Designing an antibody Fv against a DUF1851 domain-containing protein from Duganella

Target sequence: MPLIIEISRAWGWAGIHPEEVVAENDFGNLLVRATDGRYWRITPEEGMCEVVADDKASFEVLLRDQEFLHDWYMCELVEVARKHLGELTPPRKYCLKVPGYLGGAYDMPNLASAPIHEIIGMAGDLARQTYEPPSAPLLCDC

Starting Fv, with VH and VL each numbered sequentially: VH: QVKLVQSGAEVKKPGASVKVSCKASGYNIEYSSVAWVRQAPGQGLEWIGEIDNAEDEINYAQKFQGRATMTADTSTSTVYMELSSLRSEDTAVYYCARLWHVVGMLDVWGQGTTVTVSS VL: DIQMTQSPSSLSASVGDRVTITCQASQDISNYLNWYQQKPGKAPKLLIYYASYLYSGVPSRFSGSGSGTDYTFTISSLQPEDIATYYCQQAYSLPLTFGGGTKVEIK

All structures and outcomes described here come from a structural model, so they are plausible predictions that no experiment has checked.

1. The starting design is the template, and the variant changes S to A at position 33 of VH. Computed binding stays about level. Neither side chain at this CDR-H1 position makes a lasting contact with the target, so removing the hydroxyl appears to cost nothing and gain nothing. The template keeps S33.

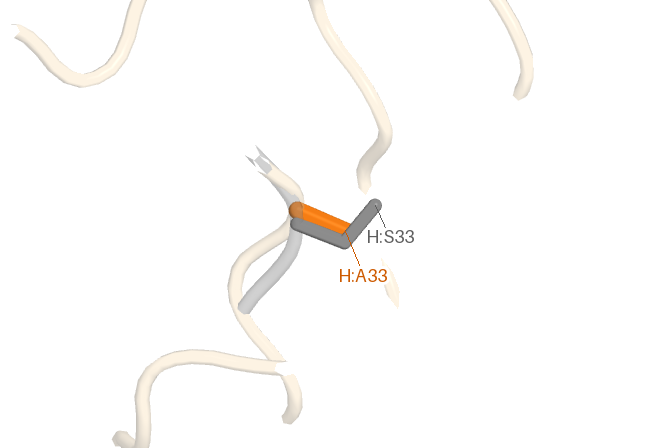
The S to A edit at VH position 33 has no target residue near enough to draw; close-ups show the old side chain in gray, the new one in orange and target residues in blue. Dashes in these pictures mark polar contacts in a single prediction; a bond that most other predictions lack is treated as absent in the text.

2. The edit is W to R at position 100 of VH, in CDR-H3. Computed binding goes down sharply. In the template, VH W100 lies against E118, G121 and M122 of a target helix, where the glycine leaves room for a broad, flat ring. With arginine, the model cannot place the antibody reliably. A positive charge might seem suited to target E118, but a flexible, charged chain is probably a poor cover for this patch. W100 stays.

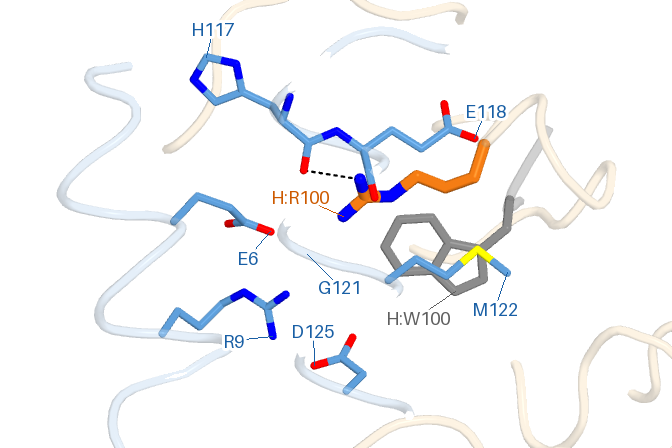
The W to R edit at VH position 100, with target E118, G121, M122 and D125 among the residues drawn.

3. Two VH edits come together: Y to N at position 31 and W to F at position 100. Again computed binding falls a long way, and the modelled complex is too uncertain to read. In the template, VH Y31 in CDR-H1 rests against target H117, on the helix that VH W100 covers. Phenylalanine is aromatic but smaller than tryptophan and may leave that surface underfilled, although the edit at 31 could also be responsible. Neither is kept.

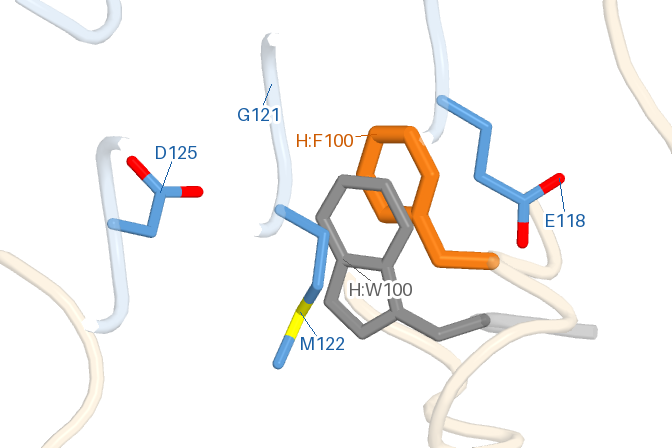
The W to F edit at VH position 100, beside target E118, G121, M122 and D125.

4. This variant changes H to K at position 101 and V to Y at position 102, both in VH. The result is a large drop in computed binding, with no dependable binding geometry. In the template, both CDR-H3 residues form backbone hydrogen bonds to target E118, and VH H101 adds a side-chain bond to it. VH V102 nestles among target C95, K97, E118 and M122. Tyrosine may be too bulky there, and lysine may not reproduce the histidine's geometry, but the effects cannot be separated. The template stands.

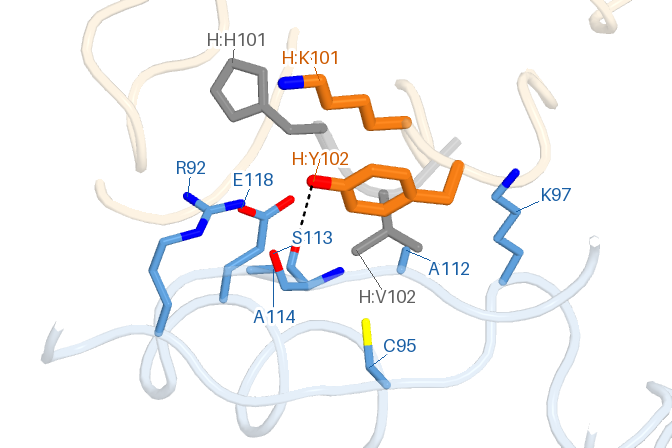
The VH edits H to K at position 101 and V to Y at position 102, with target residues including C95, K97 and E118.

5. The edits are E to F at position 30 and V to F at position 103 of VH, with Y to L at position 50 of VL. Computed binding goes down steeply, and no trustworthy complex emerges. VH E30 has no steady partner in the template, but the other two positions meet at target K97. VH V103 leans on it, while VL Y50 in CDR-L2 hydrogen-bonds to it and to the backbone of target P109, and also lies against target V98. Leucine cannot make those bonds, and a ring at 103 could crowd the lysine. No single edit can be blamed, and all are dropped.

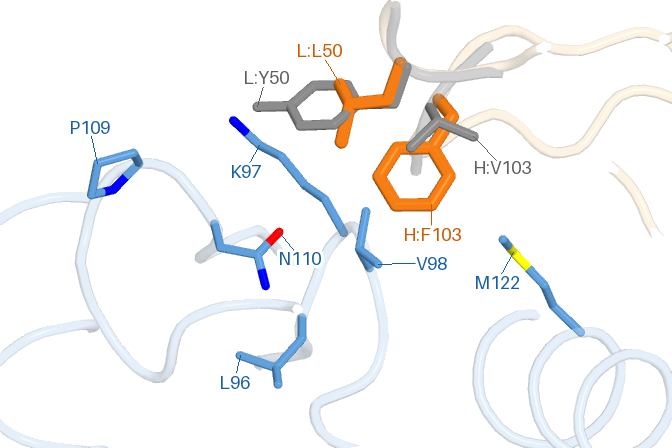
Y to L at VL position 50 and V to F at VH position 103, overlaid on the template's pose near target K97, V98 and P109.

6. The edit is Y to V at position 31 of VH. Computed binding goes up. The tyrosine touches target H117, whereas the valine keeps that contact and also meets E6 on the target's N-terminal helix. A compact, branched side chain seems to fit between the two helices better than a long ring does. This variant becomes the template.

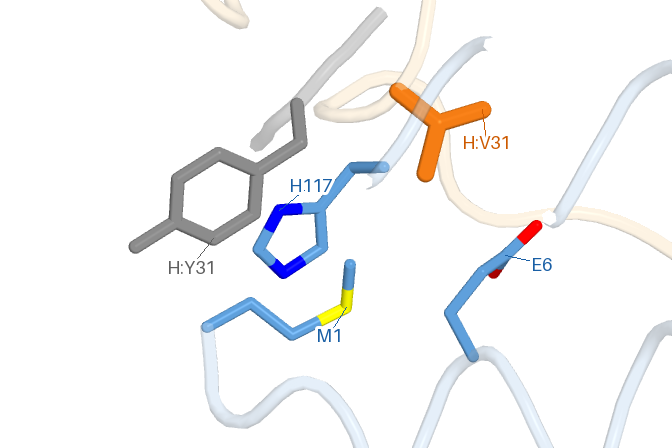
The Y to V edit at VH position 31, with target M1, E6 and H117.

7. Here R changes to K at position 98 of VH, and Y to R at position 55 of VL. A large fall in computed binding follows, and the antibody's placement becomes uncertain. In the template, VH R98 of CDR-H3 forms a salt bridge with target D125, despite lying near the like charge of target R9. Lysine keeps the charge but lacks arginine's reach and forked hydrogen-bonding group. VL Y55 only grazes target L126 and Q129, though a new charge beside the leucine could also be costly. Both edits are discarded.

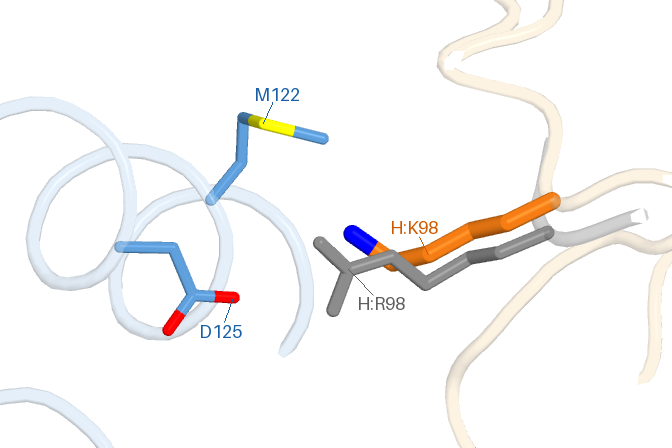
The R to K edit at VH position 98, with target M122 and D125.

8. The variant pairs R to K at position 98 of VH with Y to M at position 49 of VL. Computed binding goes down heavily, again without a reliable structure. VL Y49 is a framework residue that merely brushes target V98 and L102. Since variants 7 and 8 share VH K98, suspicion falls on a disturbed salt bridge to target D125, though the lysine is not tested alone. The template is unchanged.

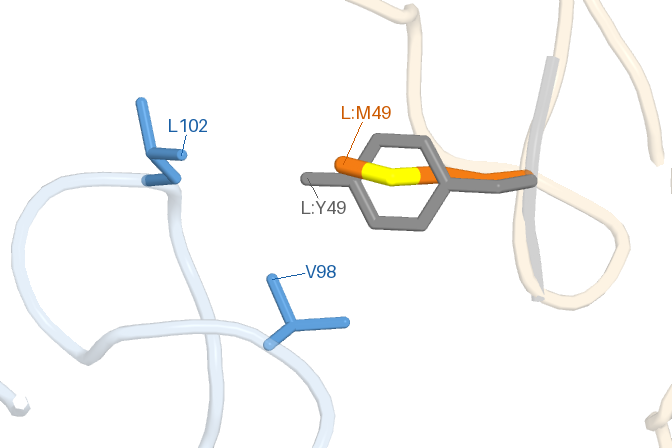
The Y to M edit at VL position 49, superposed on the template's pose beside target V98 and L102.

9. The edits are E to Y at position 30 of VH and Y to A at position 49 of VL. Computed binding drops by a wide margin. VH E30 touches target M1 in the current template, and the tyrosine reaches both M1 and H117. Meanwhile VH V31 loses target H117, and VH V102 no longer presses against target E118. VL A49 gives up its light contacts, although VL Y53 gains target L102. The new ring may displace its neighbour, or the alanine may leave a gap; the contacts do not settle which matters. Neither edit carries forward.

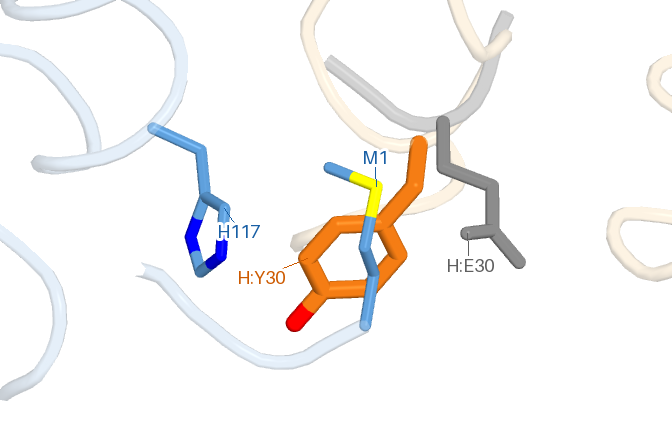
The E to Y edit at VH position 30, with target M1 and H117.

10. In VH, V changes back to Y at position 31, and D changes to P at position 107. Computed binding goes down. The tyrosine keeps target H117 but loses E6, mirroring variant 6. VH D107 has no regular partner, and the proline only skims target M122. Elsewhere in CDR-H3, VH W100 trades target G121 for I119, and VH V102 loses its backbone hydrogen bond and close contact with target E118. Proline restricts the backbone and may reshape the loop, so both edits could contribute. The template keeps V31 and D107.

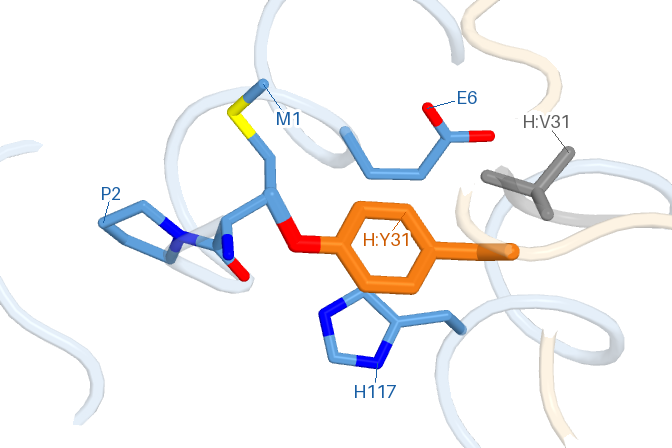
The V to Y edit at VH position 31, with target M1, P2, E6 and H117.

11. This variant changes A to I at position 54 of VH and Y to M at position 49 of VL. Together they send computed binding up. VH A54, in CDR-H2, makes no steady contact in the template, whereas isoleucine reaches target P115. The flexible VL M49 settles against target L126 in place of the tyrosine's faint contacts. Both edits pair nonpolar surfaces, which plausibly explains the gain. In addition, VL Y55 closes on target L126 and Q129 and VH V31 gains target M1, while VH V102 loosens against target E118. That M49 is acceptable here strengthens the case against VH K98 in variant 8. Both edits enter the template.

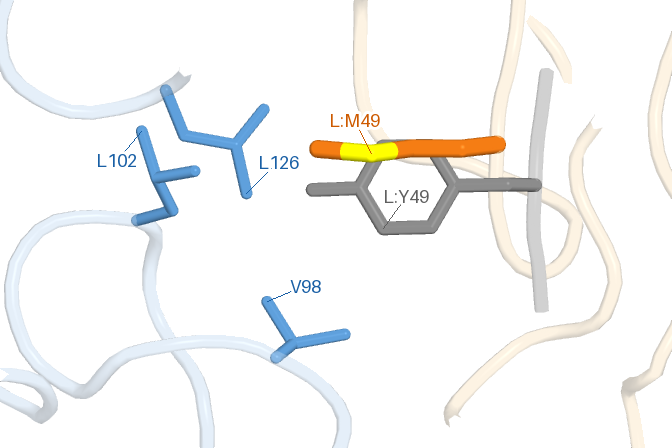
The Y to M edit at VL position 49, with target V98, L102 and L126.

12. The edit is V to F at position 102 of VH. Computed binding goes down markedly. The valine touches target C95, K97 and M122, and its backbone hydrogen-bonds to target E118. Phenylalanine keeps the side-chain contacts and adds target A114, E118 and I119, but the backbone bond disappears, as does the contact of VH V31 with target M1. The ring probably pushes the loop out of position, which would also fit the tyrosine in variant 4. Touching more of the target need not mean fitting it better. V102 stays.

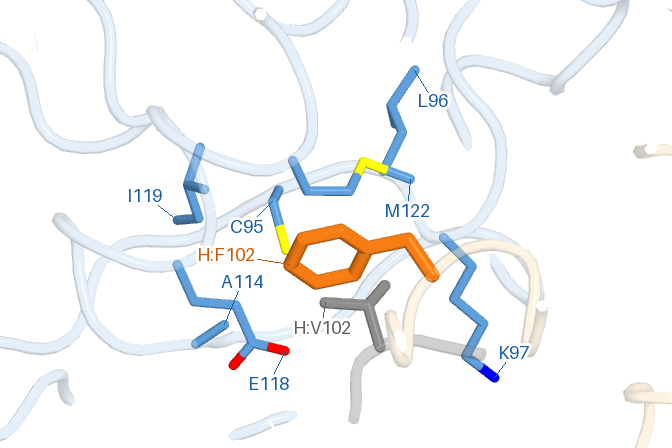
The V to F edit at VH position 102, among target C95, K97, A114, E118, I119 and M122.

13. The edits are D to N at position 52 of VH, with Y to N at position 50 and Y to L at position 55 of VL. Up goes computed binding. VH position 52 has no steady contact before or after. In the current template, VL Y50 lies against target K97 and V98 without a hydrogen bond; asparagine forms one to K97 and still touches V98. VL S30 gains a backbone bond to that lysine, while VL Y32 loses its bond to it. VH V102 regains close contact with target E118, and VH V31 loses target M1. VL L55 gives up the tyrosine's hydrogen bond to target Q129 and only brushes L126 and Q129. The rearrangement around K97 may outweigh these losses, but no edit is isolated. All three join the template.

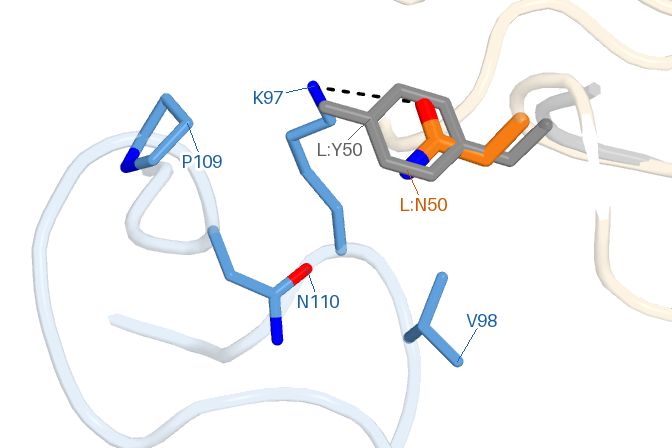
The Y to N edit at VL position 50, with target K97, V98, P109 and N110.

14. The variant changes Y to F at position 27 of VH and S to G at position 56 of VL. Computed binding goes up. Either ring at VH 27 lies against target R9, so the hydroxyl seems dispensable. VL S56 touches target Q129 and hydrogen-bonds to its backbone, whereas glycine bonds to Q129 through its own backbone, perhaps helped by its flexibility. VH V31 exchanges target E6 for M1, and VL S30 loses its bond to target K97. These shifts do not clearly explain the gain. Both edits are kept.

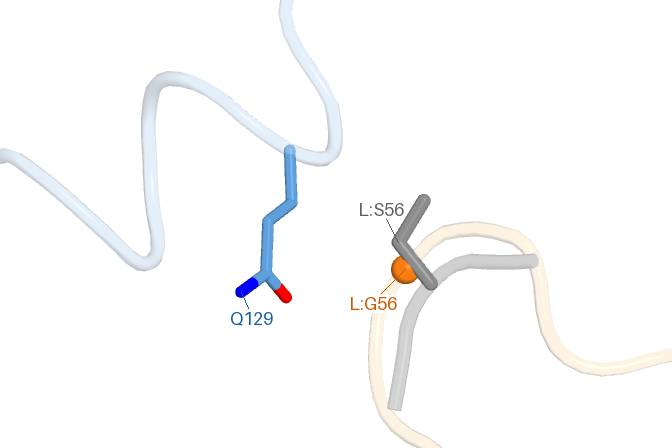
The S to G edit at VL position 56, beside target Q129.

Variant 14 is the best design overall, with a confidently modelled interface and computed binding far above that of the start. It carries F27, V31, N52 and I54 in VH, and M49, N50, L55 and G56 in VL.

Its sequence is: VH: QVKLVQSGAEVKKPGASVKVSCKASGFNIEVSSVAWVRQAPGQGLEWIGEINNIEDEINYAQKFQGRATMTADTSTSTVYMELSSLRSEDTAVYYCARLWHVVGMLDVWGQGTTVTVSS VL: DIQMTQSPSSLSASVGDRVTITCQASQDISNYLNWYQQKPGKAPKLLIMNASYLLGGVPSRFSGSGSGTDYTFTISSLQPEDIATYYCQQAYSLPLTFGGGTKVEIK

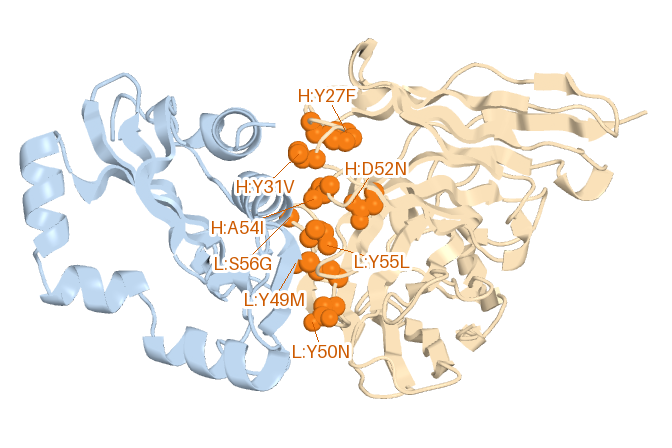
The whole final complex, with the target in pale blue, the binder in pale orange and side chains that differ from the start as orange spheres.

The predictions favor a binder whose CDR-H3 grips the target helix running through E118, M122 and D125. That means a broad tryptophan at VH 100 over target G121 and M122, a compact valine at VH 102, backbone hydrogen bonds from VH 101 and 102 to target E118, and an arginine at VH 98 for target D125.

Around this core, they favor modest nonpolar side chains: valine at VH 31 by target M1 and H117, isoleucine at VH 54 on target P115, and methionine at VL 49 on target L126. Target K97 suits a hydrogen-bonding partner such as VL N50, flanked by VH V103 and VL Y32. The best design also has a ring at VH 27 against target R9, a salt bridge from VH E55 to target R92, and a backbone bond from VL G56 to target Q129. Several of these preferences rest on combined edits or on positions never varied.

The clearest things to avoid are arginine at VH 100, an aromatic ring at VH 102 and, more mildly, tyrosine at VH 31. On less direct evidence, the predictions also disfavor lysine at VH 98, rings at VH 30 and proline at VH 107. Added contact appears to help only when CDR-H3 keeps its backbone hold on target E118.